# Edits to a minibinder against a Blautia cobalamin biosynthesis protein

The site on this cobalamin biosynthesis protein, from an unclassified Blautia, posed a mixed chemical problem. A binder had to cover exposed aromatic and aliphatic side chains while accommodating nearby positive charges and loop backbone that needed hydrogen-bond partners.

Target sequence, possibly one domain of the protein: MITVGIGCKKNTPAGRIEEKVLAALAAAGISPKAVRQAASIDLKAQEPGILQLVEKYGWQYRTFSAEELETAEGEFTPSPFVKKITGIDNVCERSAVLAGGRLIKKKKAADGVTVALAAADWRAVF

Starting binder, 76 residues in four helices: SIYILLLKMYKFFKQQGPWAEKLVKELKKVVDEAKKNGGTKELLEKAINLAADSMKEAGLNDELIKDFIDAVRSKQ

Folding the sequences together gives this model.
Amino acid sequence: MITVGIGCKKNTPAGRIEEKVLAALAAAGISPKAVRQAASIDLKAQEPGILQLVEKYGWQYRTFSAEELETAEGEFTPSPFVKKITGIDNVCERSAVLAGGRLIKKKKAADGVTVALAAADWRAVF
Amino acid sequence: SIYILLLKMYKFFKQQGPWAEKLVKELKKVVDEAKKNGGTKELLEKAINLAADSMKEAGLNDELIKDFIDAVRSKQ
Repeated sequence: MITVGIGCKKNTPAGRIEEKVLAALAAAGISPKAVRQAASIDLKAQEPGILQLVEKYGWQYRTFSAEELETAEGEFTPSPFVKKITGIDNVCERSAVLAGGRLIKKKKAADGVTVALAAADWRAVF
Repeated sequence: SIYILLLKMYKFFKQQGPWAEKLVKELKKVVDEAKKNGGTKELLEKAINLAADSMKEAGLNDELIKDFIDAVRSKQ
């Protein structure tokens, strides 16, 4: 139902990632129980803090190449620093949309963690 | 057709995880009845209400639940 797009610095502790994810969900009025999956860029496919988080909550985890992330449709928050490092702007919003449908909460960045939320696009399901 | 819409709802929620298990069992009963007797507006509304209640219990906000309801109703 809900997808959490995640970006973080290398080796960010799982607790910090969890804190920021839970804060974004709370701000949107959404329980972690409604989350189906997390999403990010391929570079983060083995990021330990994210893997620990998804294991703790039983979420699926999907990652996408920079090329795949470029295909994401919609308006995304500019992310010049992330673009410089990854070659693609706004990993967390783009990955959330590709995995989860429609962006419902734009990127919020804090303490080296970025979080965005997407929900199933019911028009595509029905 | 209403039956196809009910089947799509069932298949979608079957993939959502443990929070939807009870809903999936209830939706299966609705789909089975629609298969036997045809999909009706009454069955569709029952399925919508079951899903909306389960989504609220799972912690989805009212805006997302309303989006779901509107999307399903627009397809009948």

No binder here was made or assayed; all structures and outcomes were computed. Each design was built on and compared with the best one so far, called the template. Edits always refer to binder residues.

## Val72→Ala

Val72, in helix 4, lay against target Phe126. With alanine there, the prediction was for improved binding, and this design became the template. Ala72 still reached Phe126 and binder Ala71 now joined it, although binder Trp19 lost contact with target Met1. The smaller side chain may have let the ring settle closer to the helix.

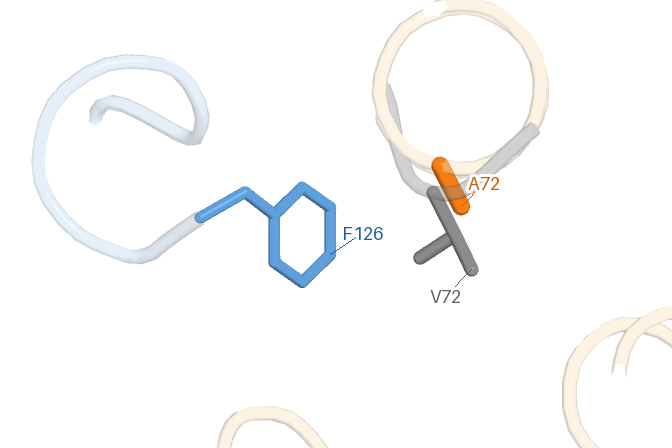
Val72→Ala beside target Phe126, with the old side chain gray, the new one orange and target residues blue. These views use one predicted model apiece and draw its polar contacts as dashes; the text counts only contacts that most of the models share.

## Glu57→Lys

Glu57, in helix 3, hydrogen-bonded through its backbone to target Lys33. The edited binder was predicted to bind about as before, and the template stayed. Lysine kept the bond, which probably explains why reversing the side chain's charge mattered so little.

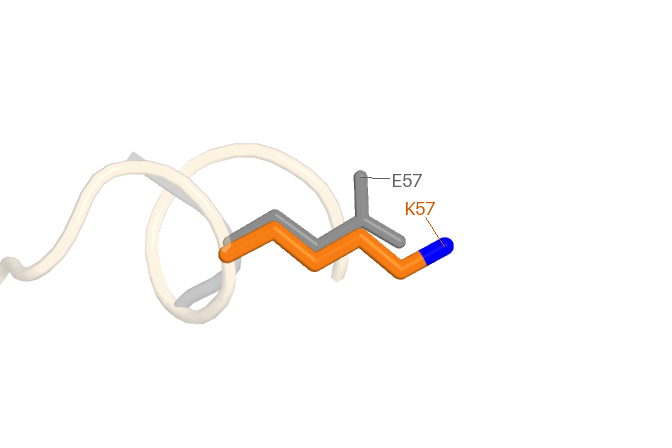
Glu57→Lys, with no target residue near enough to draw.

## Lys11→Glu/Ser54→Ala/Asp67→Glu

Lys11 in helix 1 and Ser54 in helix 3 had no steady target contacts, while Asp67 in helix 4 formed a salt bridge with target Arg102. Together the edits made predicted binding stronger, and all three were carried forward. Glu67 kept the bridge, Glu11 and Ala54 stayed off the target, and binder Trp19 gained contact with target Ala34. Glutamate's longer reach or alanine's preference for helices could have helped, but no edit was tried alone.

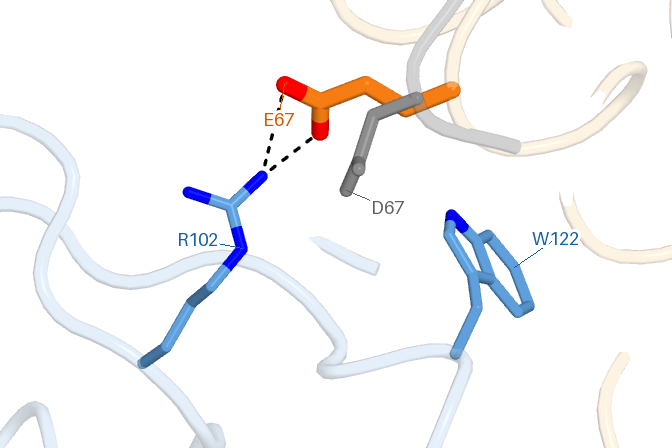
Asp67→Glu with target Arg102 and Trp122.

## Gln16→Tyr/Trp19→Tyr/Ala71→Arg

Gln16, in helix 1, touched target Met1 and hydrogen-bonded to its backbone. Trp19, in helix 2, rested on target Lys33 and Ala34, and Ala71, in helix 4, on target Trp122 and Phe126. In sum, the edits were a predicted setback and were dropped.

Tyr16 touched target Met1 and Arg36 but lacked the hydrogen bond, and Tyr19 traded its packing for a backbone bond to target Gly58. Arg71 added contact with target Arg123 and a bond to the Phe126 backbone, while binder Phe12 lost target Met1. The new contacts apparently did not repay the losses, though the blame could not be apportioned.

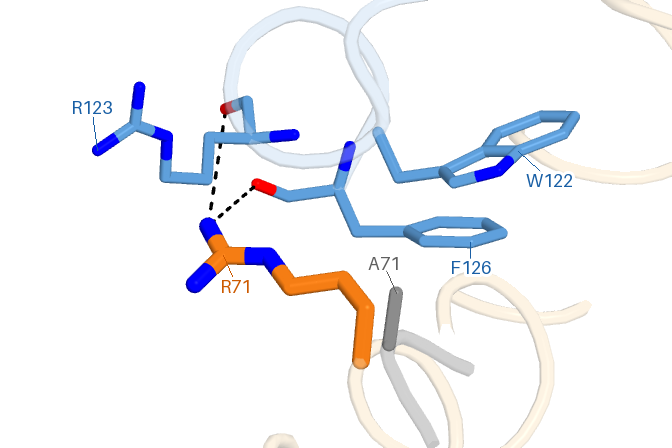
Ala71→Arg with target Trp122, Arg123 and Phe126.

## Trp19→Tyr

This design changed only Trp19, the residue lying over target Lys33 and Ala34. With tyrosine in its place, binding would probably be severely compromised, so tryptophan stayed. Tyr19 only grazed target Met1 and Lys33, and binder Phe12 and Gln16 both lost their packing against Met1. The larger indole may have both covered this edge of the site and supported its neighbors.

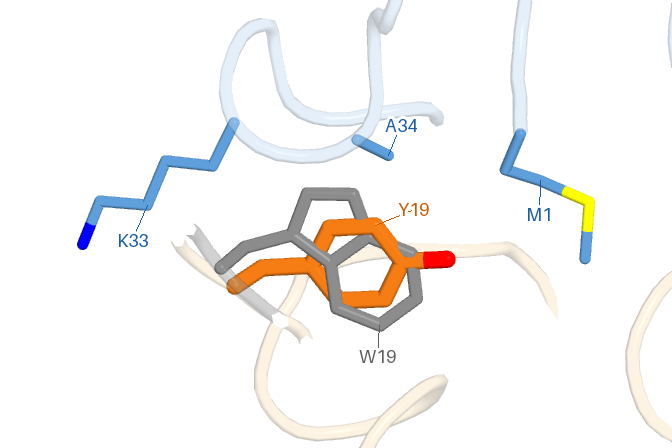
Trp19→Tyr with target Met1, Lys33 and Ala34.

## Leu60→Lys

Leu60, in the loop between helices 3 and 4, sat against target Met1, Ile2 and Ala34. The lysine design was predicted to bind far less readily and was discarded. It could not be placed reliably on the target. Burying a charge among these nonpolar side chains was the likely cost.

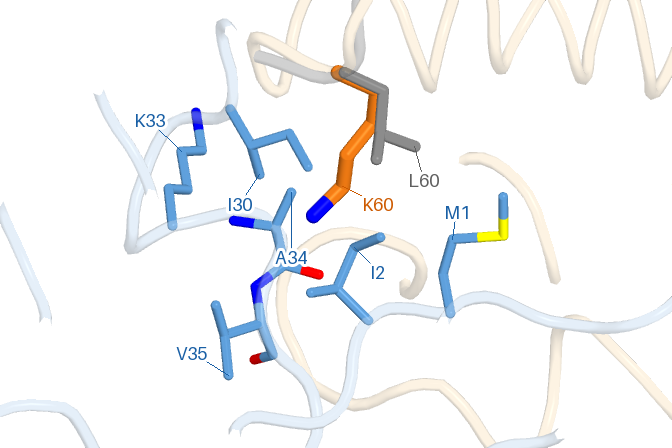
Leu60→Lys laid onto the template's pose, with target Met1, Ile2, Ile30 and Ala34 among the residues drawn.

## Gly59→Met

Gly59, in the same loop, made a backbone-to-backbone hydrogen bond with target Ser31. Methionine made predicted binding much weaker, and glycine was kept. Met59 preserved the bond and added packing against Ser31, so the contacts did not explain the loss. The loop may need a backbone conformation that glycine adopts most easily.

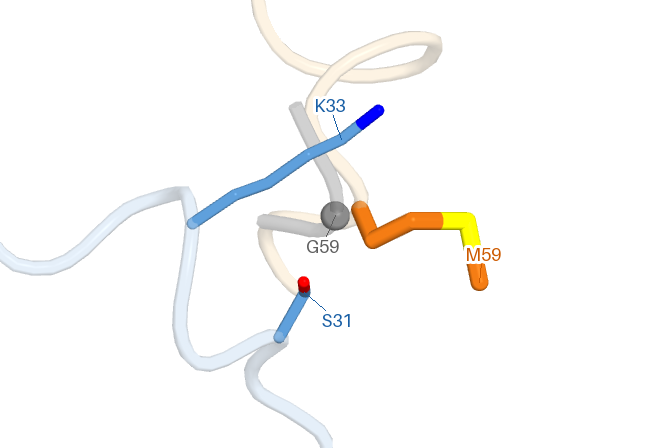
Gly59→Met with target Ser31 and Lys33.

## Leu60→Ile

Here the loop leucine that touched target Met1, Ile2 and Ala34 was exchanged for its isomer. The computed result was an improvement, and this design became the template. Ile60 kept Met1 and Ala34 but gave up Ile2. Binder Asn61, already bonded to the backbone of target Ala28, gained packing and a backbone-to-backbone hydrogen bond with target Gly29. Branching nearer the backbone may have seated the two loops more closely while keeping the position nonpolar.

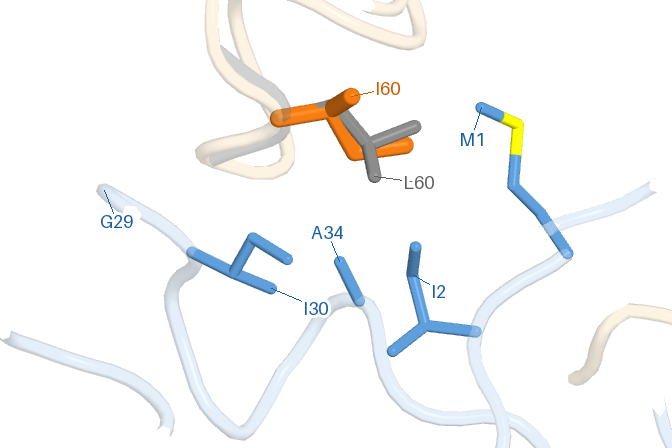
Leu60→Ile with target Met1, Ile2, Gly29, Ile30 and Ala34.

## Leu64→Met

Leu64, in helix 4, nestled against target Ile30 and Ile104. With methionine substituted, binding was expected to suffer greatly, and the template was unchanged. Met64 kept both contacts and also reached target Ile2, but binder Asn61 lost its packing and hydrogen bond with target Gly29. The longer side chain may have displaced the neighboring loop.

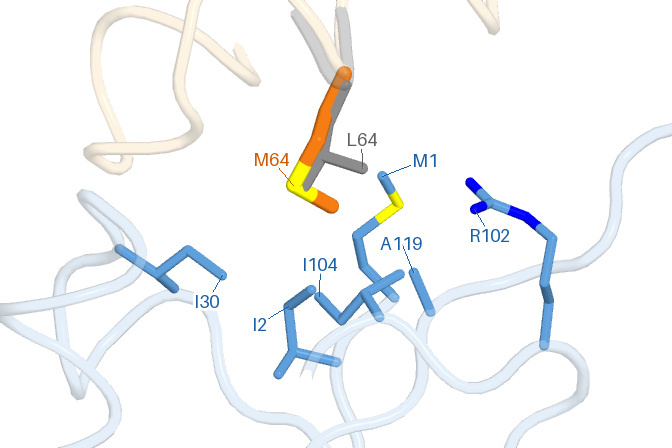
Leu64→Met with target Ile2, Ile30, Ile104 and nearby residues.

## Met9→Phe/Phe12→Leu/Leu64→Met

In helix 1, Met9 touched target Phe126, and Phe12 spanned target Met1, Ala120, Trp122 and Val125. Leu64 lay on target Ile30 and Ile104. The combined design was predicted to bind much less readily and was set aside. Its position on the target was uncertain. Met64 had already been costly alone, so this design said little about the other edits.

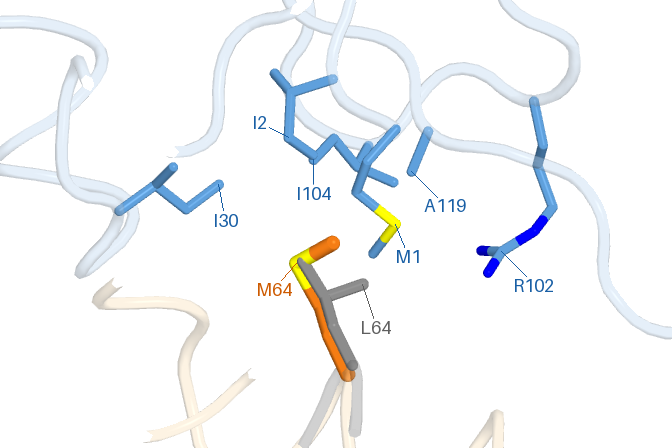
Leu64→Met in the combined design, with target Ile2, Ile30, Ile104 and nearby residues.

## Gln16→Phe

Gln16 both leaned on target Met1 and hydrogen-bonded to its backbone. Phenylalanine made modelled binding far weaker, so glutamine stayed. No dependable binding geometry emerged. A phenyl ring cannot replace the amide's hydrogen bond, and its bulk may also have fitted poorly; the earlier Tyr16 had lost that bond too.

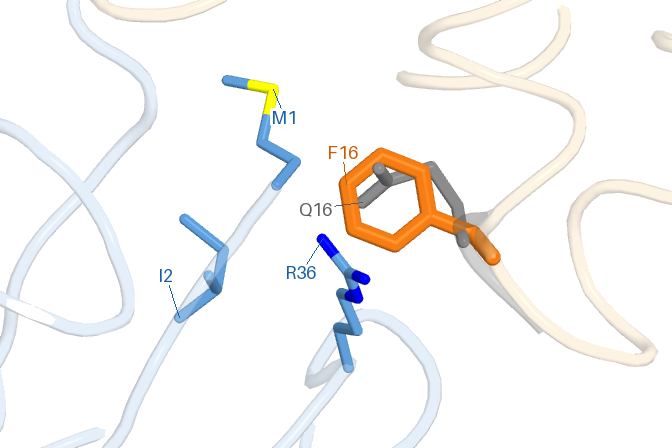
Gln16→Phe laid onto the template's pose, with target Met1, Ile2 and Arg36.

## Phe12→Leu

This edit singled out Phe12, which covered target Met1, Ala120, Trp122 and Val125. It amounted to a large predicted setback and was not kept. Leu12 retained only Trp122 and Val125, and binder Lys8 lost target Phe126. Binder Phe13 and Ala71 picked up target Trp122 and Arg123, respectively, but leucine was apparently too small to bridge the patch as the ring had.

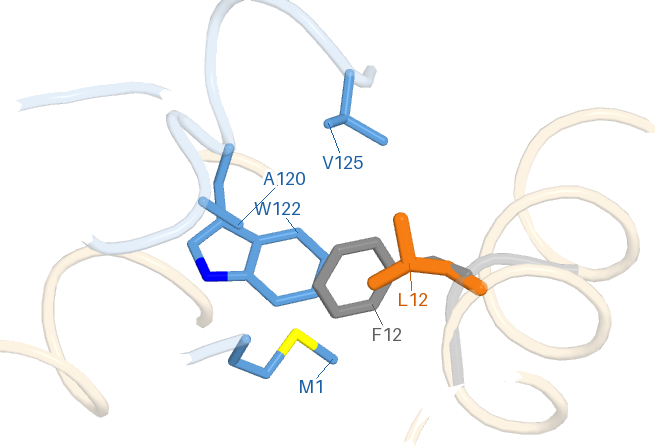
Phe12→Leu with target Met1, Ala120, Trp122 and Val125.

## Ala72→Leu

Ala72 sat against target Phe126. With leucine there, binding would probably be impaired, so alanine remained. Leu72 still touched the ring and binder Lys75 gained a bond to the Phe126 backbone, but binder Ala71 lost its contact with that residue. Like the original valine, leucine may have held the ring away from the helix.

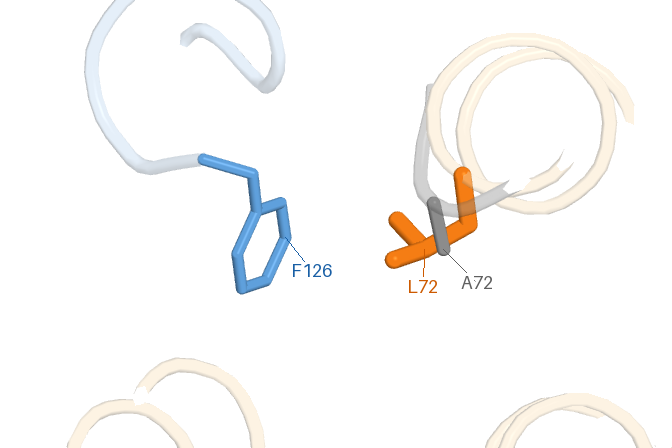
Ala72→Leu beside target Phe126.

## Leu64→Pro

Proline replaced the leucine that lay on target Ile30 and Ile104. The binder was now predicted to engage the target far less readily, and the edit was dropped. The model gave no trustworthy placement. Proline lacks both leucine's reach and a backbone NH, so it probably removed packing and may have distorted helix 4.

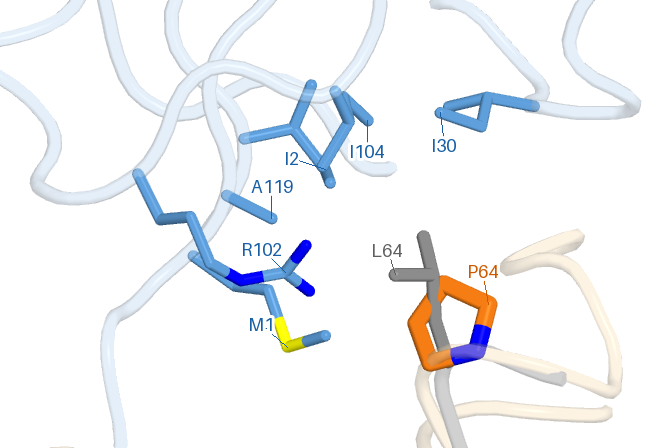
Leu64→Pro laid onto the template's pose, with target Ile30, Ile104 and nearby residues.

## Gln15→Tyr

Gln15, in helix 1, hydrogen-bonded through its backbone to target Arg36. Tyrosine made essentially no difference to predicted binding, and the template stood. The bond persisted and the ring added no contact, suggesting that the side chain contributed little here.

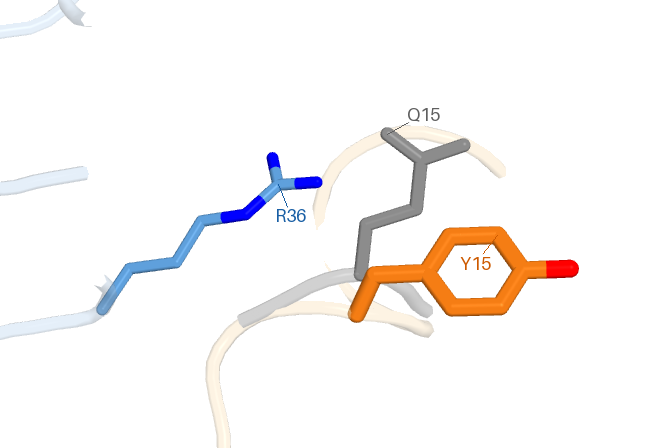
Gln15→Tyr beside target Arg36.

## Gly59→Tyr/Asn61→His/Leu64→Thr

Gly59 bonded to target Ser31, Asn61 bonded to target Ala28 and Gly29, and Leu64 rested on target Ile30 and Ile104. Taken together, these edits were a severe computed setback and were discarded. The binder could not be positioned with confidence. Altering the loop and its adjoining hydrophobic contact at once may have unseated this side of the interface, but the individual effects were not separable.

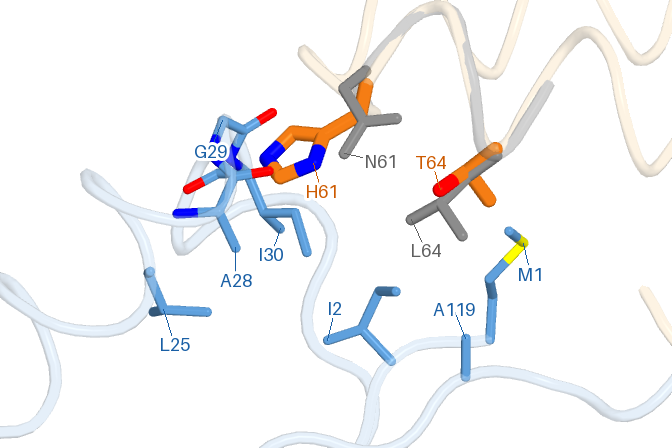
Leu64→Thr and Asn61→His laid onto the template's pose, with target Ala28, Gly29, Ile30 and nearby residues.

## Leu64→Thr

This design changed only Leu64, the partner of target Ile30 and Ile104. With threonine alone, binding was expected to be badly compromised, and leucine stayed. Again there was no reliable placement, so this edit could have accounted for the preceding result. Threonine was probably too short and polar for the isoleucines. Since methionine had also fared poorly, shape seemed to matter as well as hydrophobicity.

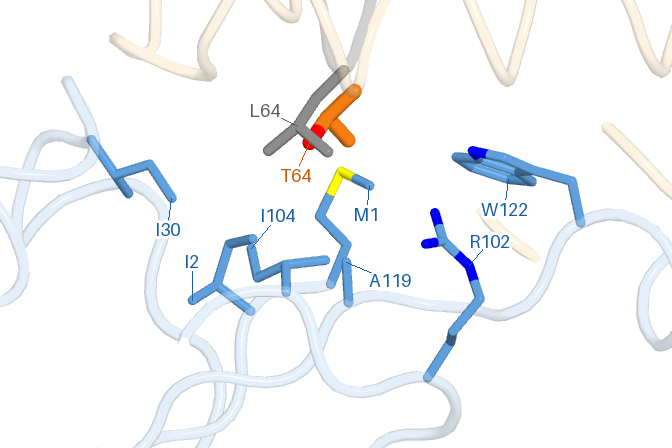
Leu64→Thr with target Ile30, Ile104 and nearby residues.

## Leu5→Trp

Leu5, in helix 1, helped enclose target Phe126. The tryptophan design was predicted to bind less readily and was not adopted. Trp5 held no steady target contact, although binder Trp19 gained a hydrogen bond to the backbone of target Ala34. The indole may have been too bulky to take leucine's place beside the ring.

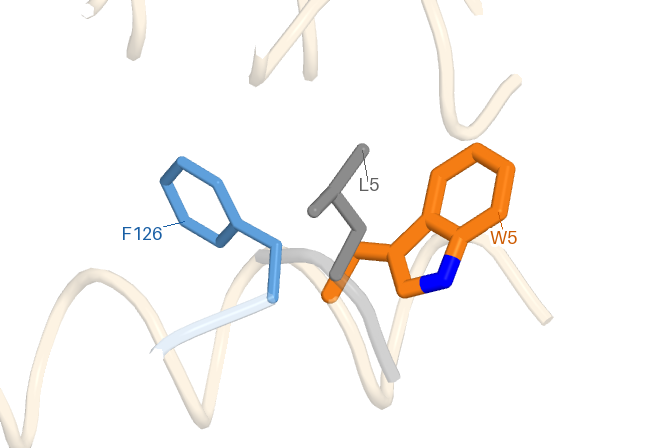
Leu5→Trp with target Phe126.

## Glu11→Lys/Asp32→Glu/Ile60→Leu

Glu11 in helix 1 and Asp32 in helix 2 had no lasting target contacts, while Ile60 touched target Met1 and Ala34. The edits made predicted binding weaker, and the template was retained. Lys11 and Glu32 stayed clear of the target. Leu60 regained target Ile2, but binder Asn61 lost its packing and bond with target Gly29. This mirrored the isolated Leu60→Ile edit and pointed to position 60, though the other edits may have contributed.

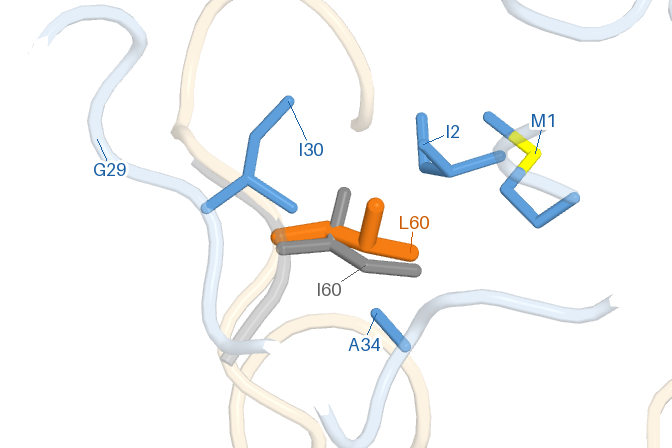
Ile60→Leu with target Met1, Ile2, Gly29, Ile30 and Ala34.

## The final design and what the target favors

The best design carried Lys11→Glu/Ser54→Ala/Leu60→Ile/Asp67→Glu/Val72→Ala. It was predicted to bind far better than the start, with a confidently modelled interface.

Final binder: SIYILLLKMYEFFKQQGPWAEKLVKELKKVVDEAKKNGGTKELLEKAINLAADAMKEAGINDELIKEFIDAARSKQ

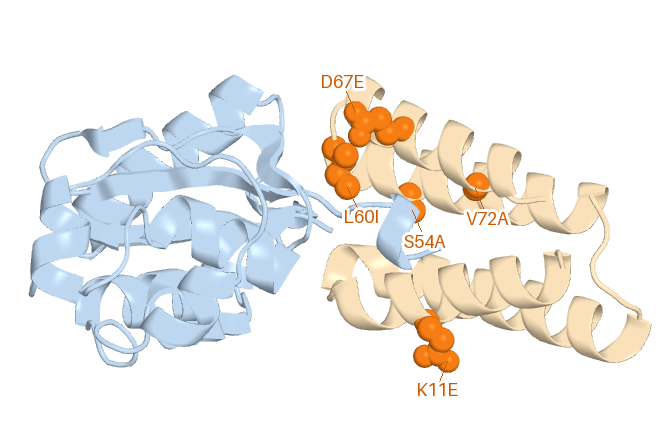
The final complex, with the target pale blue, the binder pale orange and side chains that differ from the start shown as orange spheres.

The predictions favored closely fitted nonpolar side chains: binder Phe12 across target Met1, Ala120, Trp122 and Val125, Trp19 over target Ala34, Ile60 against target Met1 and Ala34, and Leu64 on target Ile30 and Ile104. Around target Phe126, they preferred leucine to tryptophan at binder position 5 and a small alanine at 72. Binder Phe68 also covered target Trp122 and Phe126 but was never varied.

The favored polar arrangement kept binder Gln16 on the backbone of target Met1, Gly59 and Asn61 against the target's Ala28–Ser31 loop, and an acid at 67 facing target Arg102. Binder positions 15 and 57, which bonded through backbone, tolerated the replacements tried.

The predictions argued against smaller side chains at binder positions 12 and 19, an aromatic ring at 16, bulk at 5, 59 or 72, a charge at 60, and every replacement tried for Leu64. An added contact was no guarantee of better predicted binding, particularly when it came at the expense of those around target Met1, Gly29 or Phe126.